A phenylalanine in a loop of the target, a TfoX N-terminal domain-containing protein from Hyphomicrobiales, offers its aromatic ring to the strands of an 88-residue minibinder. All structures and binding changes described here are computed, not measured.

Target sequence: MDAEAIRDVFQAFGSVGIRRMFGGQGIYRDGVMFALESDGALYLKADDETVDRFRDRGSQPFSYRTKDGRTTIMSYWLIPESALDDPEDAADLACAALGAALRSKASGMKKAKKPLSTRRPRKSVSEPAL

Starting binder: GLYYLGVLEIDPEVVRKLRENPNYYAVLEGPNGDIIEIEKGTAYEEDGVLYARAFALNSDGDIFTVYPEIDLDDLDDESVKAEIYIIQ

Predicted starting complex, target first:
């Protein structure tokens, strides 16, 4: 699914940013990733507040298998096929996806990344004074 | 600010190819099963360090942007160290 097709699906939602990643594409609004494209399929971010809208329409989450044999299930759900040809339906789902993405980002900030650790000292030669 | 996430060890040949061509497709594997893909066209060298922007896919299935700093002094070693940073 090329970038033009993705923008067409979201035409009623408005402007989106698209970045190539992992053999597919990430779809952004204002720097927030709310959707992904993989192998021609489009997936929207969902959480506990929004996931029933996808499940009730027969959607399923995106998953991938790691090299060690584990299956990782992501919080991105297949867009219902009927929404691909319905810009207003797609826009409503994209709004819900952006909401889920914003909630996930806020929750991740509370889990806080670890502070910067000291780099290992490098073996050095004396540096001449200037 | 910039937050340190950890250290990655990279095959020196991958580093050499990325240094020669910022569009070289480079995918790195982190210590916890994270997958780190260098965003094409973003690698640049300054003061013995190769900088880039990358996407990290963690074992929880989350994708976020990271900024590797690859120590080019390590090119003659069996592996090249990269410090992985994120900006908040």
């Amino acid at each position: 699914m090329d970038a033009e097709a993705i923008r067409d699906v979201f035409q009623a939602f408005g402007s989106v940013g698209i970045r190539r990643m992992f053999g597919g594409q990430g779809i952004y609004r204002d720097g927030v990733m709310f959707a992904l494209e993989s192998d021609g399929a489009l997936y929207l971010k969902a959480d506990d507040e929004t996931v029933d809208r996808f499940r009730d329409r027969g959607s399923q989450p995106f998953s991938y298998r790691t090299k060690d044999g584990r299956t990782t299930i992501m919080s991105y759900w297949l867009i219902p096929e009927s929404a691909l040809d319905d810009p207003e339906d797609a826009a409503d789902l994209a709004c819900a996806a952006l909401g889920a993405a914003l909630r996930s980002k806020a929750s991740g900030m509370k889990k806080a990344k670890k502070p910067l650790s000291t780099r290992r000292p490098r073996k050095s030669v004396s540096e001449p004074a200037l | 600010g910039l937050y340190y996430l950890g250290v990655l060890e990279i095959d020196p040949e991958v580093v050499r190819k990325l240094r020669e061509n910022p569009n070289y497709y480079a995918v790195l594997e982190g210590p916890n099963g994270d997958i780190i893909e260098i965003e094409k066209g973003t690698a640049y060298e300054e003061d013995g360090v190769l900088y880039a922007r990358a996407f990290a896919l963690n074992s929880d299935g989350d994708i976020f942007t990271v900024y590797p700093e690859i120590d080019l002094d390590d090119l003659d070693d069996e592996s090249v160290k990269a410090e992985i940073y994120i900006i908040q």

That residue, Phe22, initially meets binder Ile35, Glu37, Phe55, Leu57 and Ile63. Each design makes replacements in the template, the best binder so far, and is compared with it.

## Design 1: E69Y

The E69Y mutant leaves predicted binding about the same. Binder Glu69 has no steady partner, whereas tyrosine rests against target Pro121, as binder Tyr85 now does. The added contacts bring no clear benefit, so the template stays.

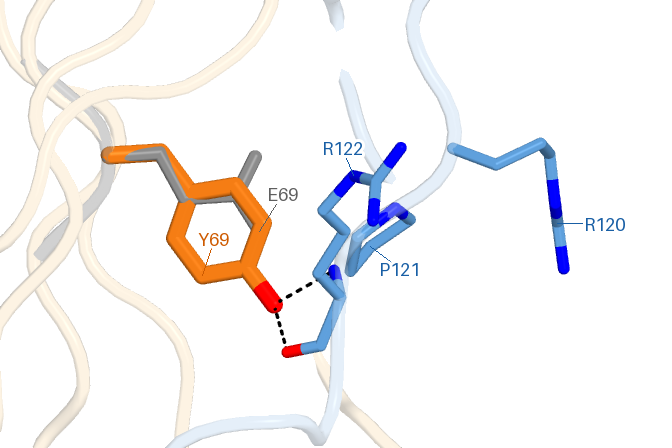
E69Y near target Arg120, Pro121 and Arg122, with the old side chain gray, the new one orange and target residues blue. The close-ups each come from a single predicted structure, whose polar contacts are dashed; the discussion ignores those that don't recur across predictions.

## Design 2: A56Y

With A56Y in place, the binder is predicted to outperform the template. On a binder strand, Ala56 grazes target Phe22, while Tyr56 brushes target Leu116 in a shifted pose. Such light contact explains little, though the larger ring may favor a better seating. A56Y is carried forward.

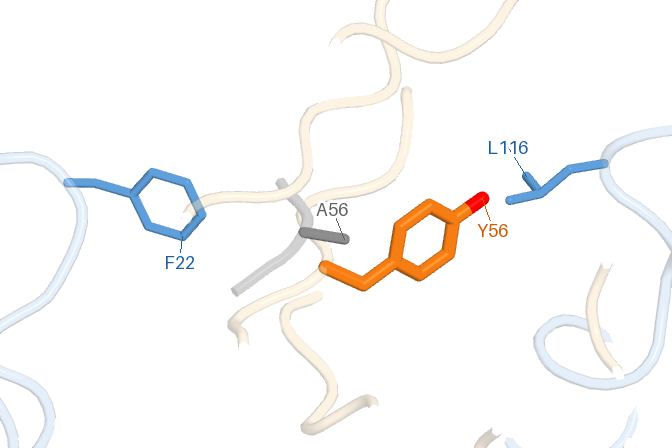
A56Y with target Phe22 and Leu116.

## Design 3: L57F

The L57F replacement sharply decreases predicted affinity. Binder Leu57 lies against target Phe22 and Tyr64, but with phenylalanine the complex has no reliable arrangement. A rigid, larger ring may not fit beside these two aromatics. Leucine stays.

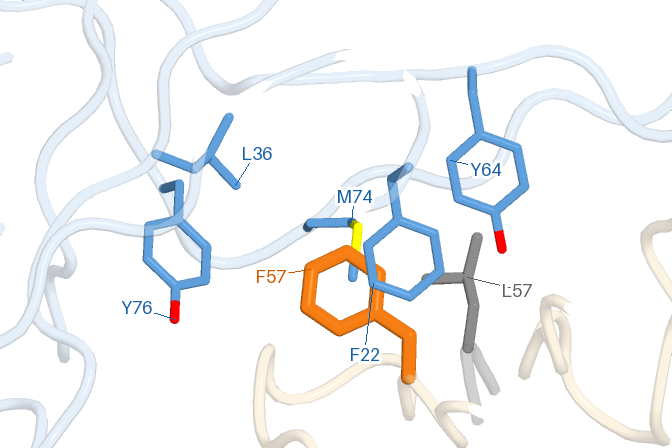
L57F among target Phe22, Tyr64, Met74 and Tyr76.

## Design 4: L8A/I63L

The L8A/I63L variant is modelled to bind far less tightly than the template. Shortening binder Leu8 removes its contact with target Leu116. At binder position 63, leucine keeps target Met21, Phe22 and Met33 but trades Met74 for Tyr28 as the pose shifts. Either disturbance of nonpolar packing could be responsible, and neither replacement is kept.

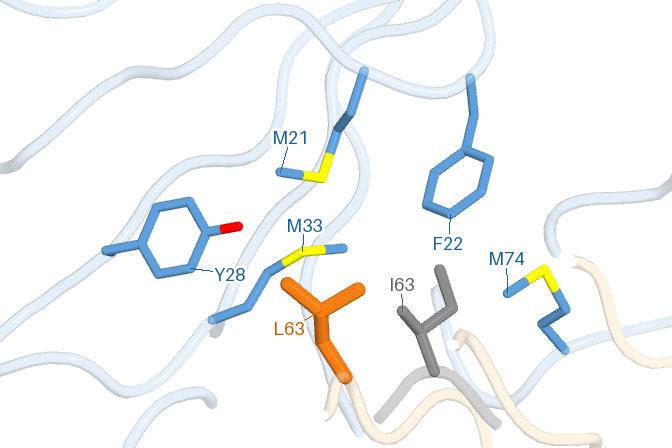
I63L among target Met21, Phe22, Tyr28, Met33 and Met74.

## Design 5: I63M/D71S

According to the prediction, I63M/D71S makes the binder much worse at holding the target. Binder Met63 reaches target Tyr28 but loses Phe22 and Met74, and the pose moves. Binder position 71 has no steady contact before or after, so the loss of isoleucine's branched shape is the likelier cause, though it is not isolated. Both are dropped.

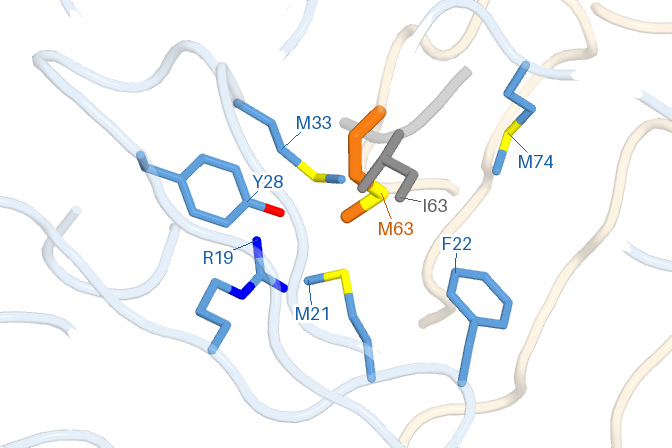
I63M among target Met21, Phe22, Tyr28, Met33 and Met74.

## Design 6: L57V/F64W

In the L57V/F64W mutant, computed binding is greatly diminished. In the template, binder Leu57 touches target Phe22 and Tyr64, and binder Phe64 touches target Ala112. The variant cannot be placed with confidence, and this pair cannot separate shrinking one side chain from enlarging the other. The template stands.

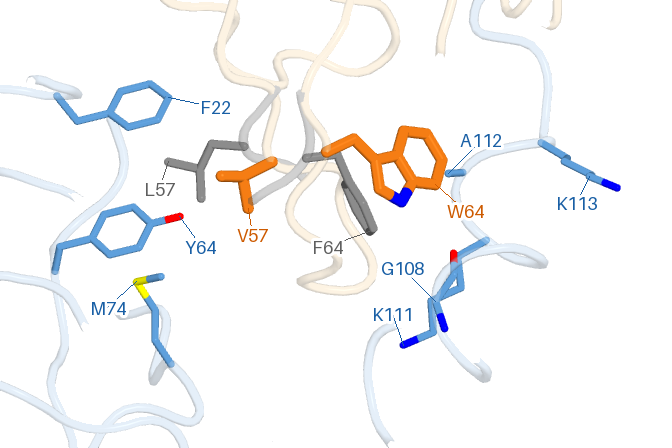
L57V/F64W laid onto the template's pose, near target Phe22, Tyr64, Ala112 and Lys113.

## Design 7: I35M

Carrying I35M, the binder roughly matches the template in the prediction. Methionine lies more fully against target Phe22 than binder Ile35 does, but the pose shifts and binder Ile63 loses that ring. Gain and loss may cancel, and isoleucine stays.

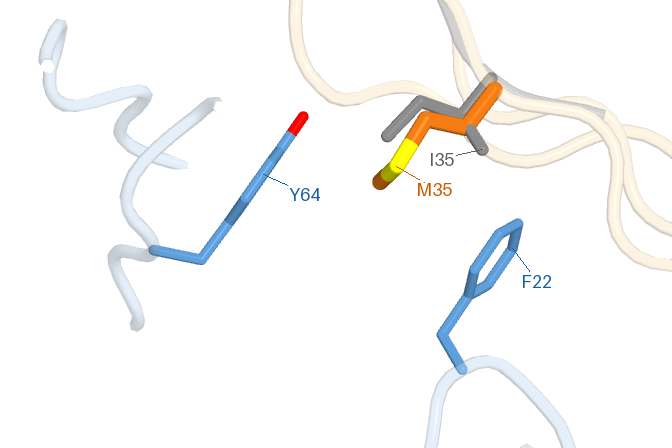
I35M beside target Phe22 and Tyr64.

## Design 8: E69Y with Tyr56

Made in the template containing Tyr56, E69Y increases predicted affinity. Binder Glu69 only skims target Lys123, whereas tyrosine lies on target Val125 and hydrogen-bonds to the Ser126 backbone. Binder Tyr4 also gains contacts with target Arg119 and Pro121.

The same replacement is neutral in Design 1, so the pose that accompanies A56Y may bring the target's tail within better reach. E69Y joins the template.

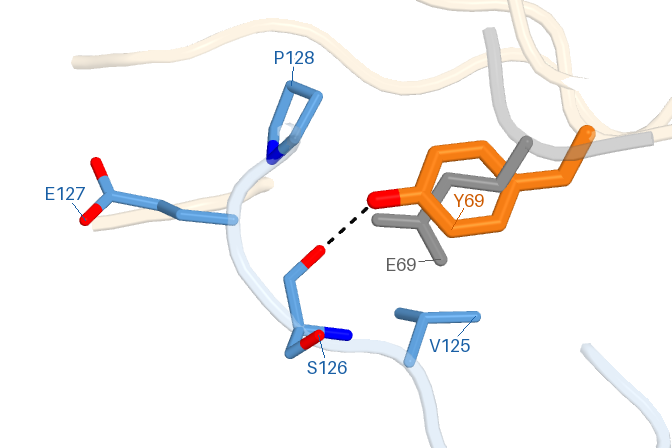
E69Y along target Val125, Ser126, Glu127 and Pro128.

## Design 9: D34E

The D34E variant is expected to bind about as tightly as the template. An extra methylene turns a glancing contact with target Leu116 into firmer packing, while binder Arg53 stops leaning on target Arg19. The exchange appears even, and the template is unchanged.

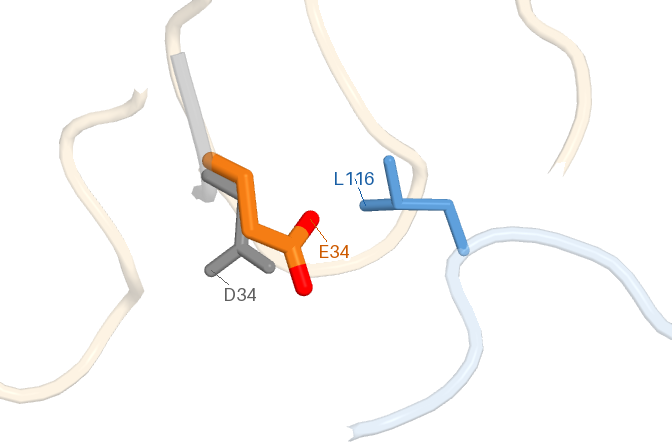
D34E beside target Leu116.

## Design 10: L57V

By the prediction, L57V leaves the binder far worse at holding the target. No dependable pose emerges, perhaps because the shorter valine cannot span target Phe22 and Tyr64. This replacement alone could account for Design 6. Since phenylalanine also fares badly, the position seems to need leucine's particular shape, which is retained.

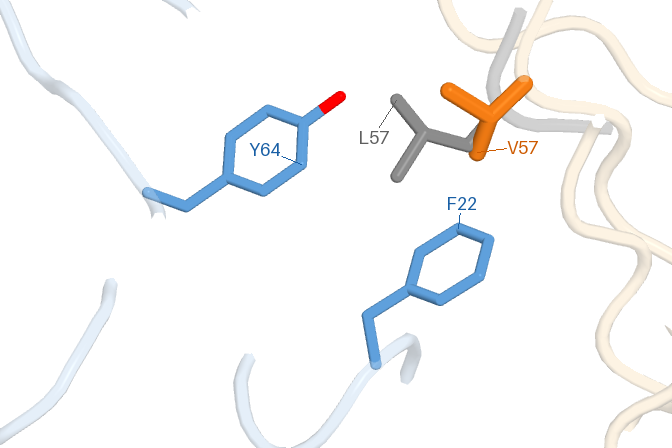
L57V laid onto the template's pose, beside target Phe22 and Tyr64.

## Design 11: Y4F

The Y4F mutant preserves modelled binding. Removing the hydroxyl of binder Tyr4 costs a hydrogen bond to the target Arg119 backbone, but the ring still lies along Arg119, Arg120 and Pro121. That bond appears dispensable, although with no gain the template keeps tyrosine.

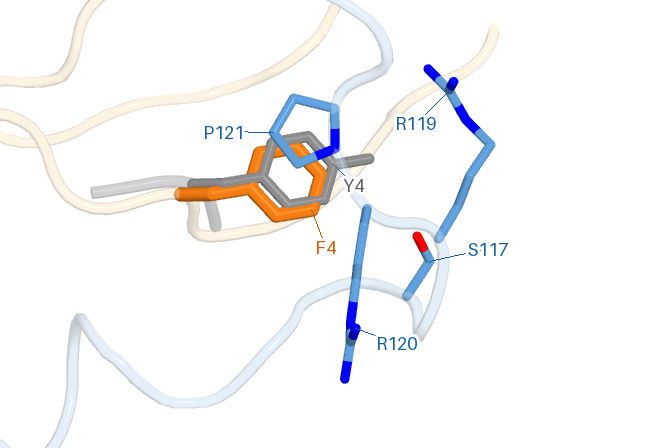
Y4F near target Ser117, Arg119, Arg120 and Pro121.

## Design 12: D34E/N58D

With D34E/N58D, the binder is predicted to surpass the template. Binder Glu34 again meets target Leu116, while position 58 keeps a faint contact with target Tyr64 and loses one with Lys111. Binder Phe64 moves from target Ala112 to Lys113, and binder Asp62 loses its salt bridge to target Lys111.

Because D34E alone is neutral, N58D seems to contribute, by itself or in combination. The contacts do not show how, though added negative charge may suit this lysine-rich stretch of the target. Both are carried forward.

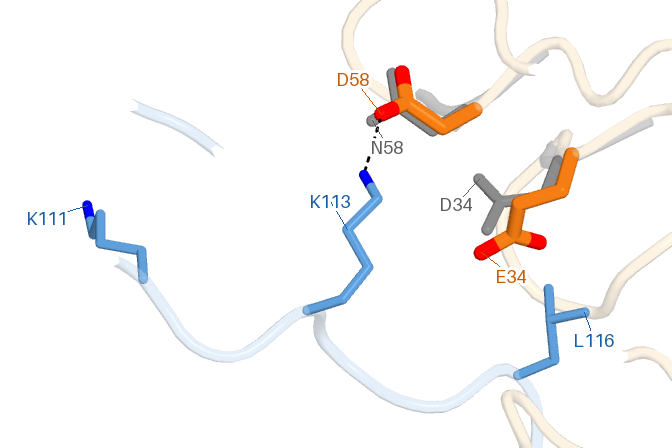
D34E/N58D with target Lys111, Lys113 and Leu116.

## Design 13: F64R

Within the binder, F64R decreases computed affinity. Binder Phe64 rests against target Lys113, whereas arginine finds no lasting partner. A ring can cover lysine's hydrocarbon stem, while another positive charge is probably repelled. Phenylalanine remains.

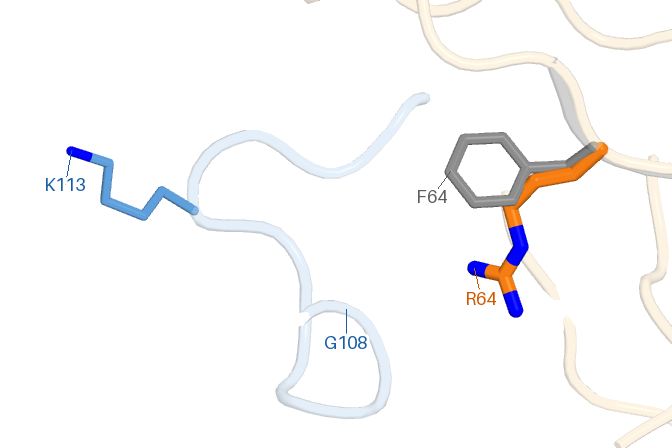
F64R near target Gly108 and Lys113.

## Design 14: E83K

The E83K variant is predicted to bind much less tightly than the template. Binder Glu83 touches target Pro121 and hydrogen-bonds to the Arg122 backbone. Lysine does neither, and binder Leu5 and Val7 also lose contacts along the target's tail. Charge reversal probably repels this arginine-rich segment, and glutamate stays.

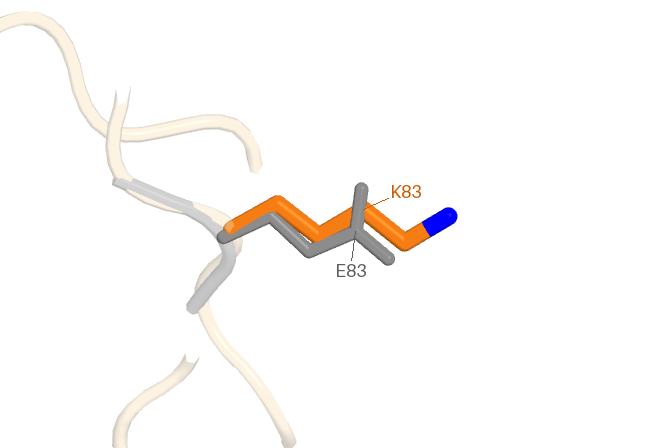
E83K, with the old binder laid onto the new pose.

## Design 15: E37V

The prediction has E37V making the binder far worse at gripping the target. Binder Glu37 both presses against target Phe22 and hydrogen-bonds to its backbone. Valine's side chain cannot form that bond, which may be why no trustworthy pose results. It is not kept.

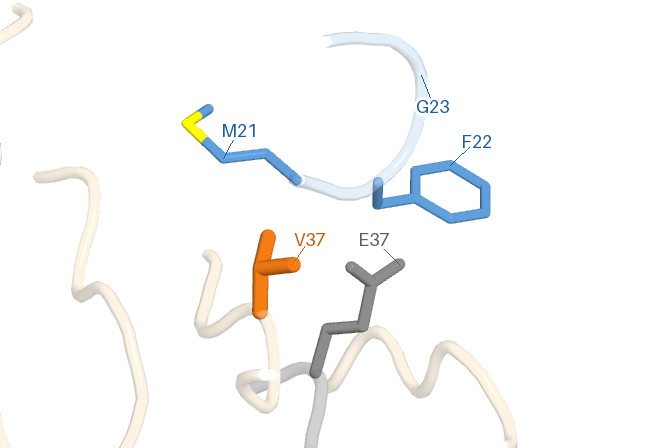
E37V beside target Met21, Phe22 and Gly23.

## Design 16: E37N

In the E37N mutant, predicted binding is greatly diminished. Asparagine keeps both kinds of contact with target Phe22, but binder Ile63 loses the ring while binder Tyr25 gains it. A hydrogen bond alone thus seems insufficient, and glutamate's reach or charge may matter too. The template keeps Glu37.

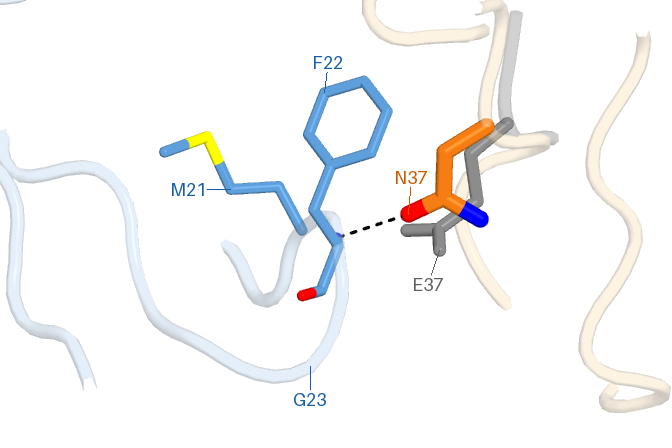
E37N beside target Met21, Phe22 and Gly23.

## What the target wants

The best binder is Design 12, which carries D34E/A56Y/N58D/E69Y. It is predicted to bind far better than the start, with a confidently modelled interface.

Final binder: GLYYLGVLEIDPEVVRKLRENPNYYAVLEGPNGEIIEIEKGTAYEEDGVLYARAFYLDSDGDIFTVYPYIDLDDLDDESVKAEIYIIQ

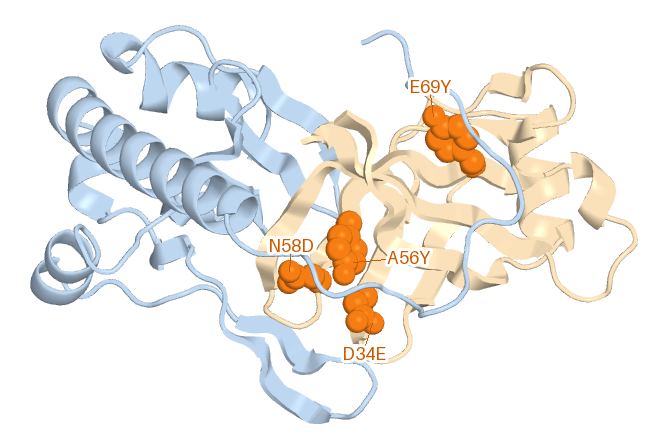
The final complex, with the target pale blue, the binder pale orange and side chains that differ from the start as orange spheres.

Around target Phe22, the predictions favor a closely fitted binder surface: leucine at 57, glutamate at 37 and probably isoleucine at 63, with either isoleucine or methionine at 35. Along the target's basic tail, they favor aromatic and acidic binder residues: Tyr56, Phe64, Tyr69 and Glu83, with tyrosine or phenylalanine at 4, and Glu34 together with Asp58.

They disfavor resizing binder Leu57, giving position 37 a shorter, neutral side chain, and placing positive charge at 64 or 83, opposite the target's lysines and arginines.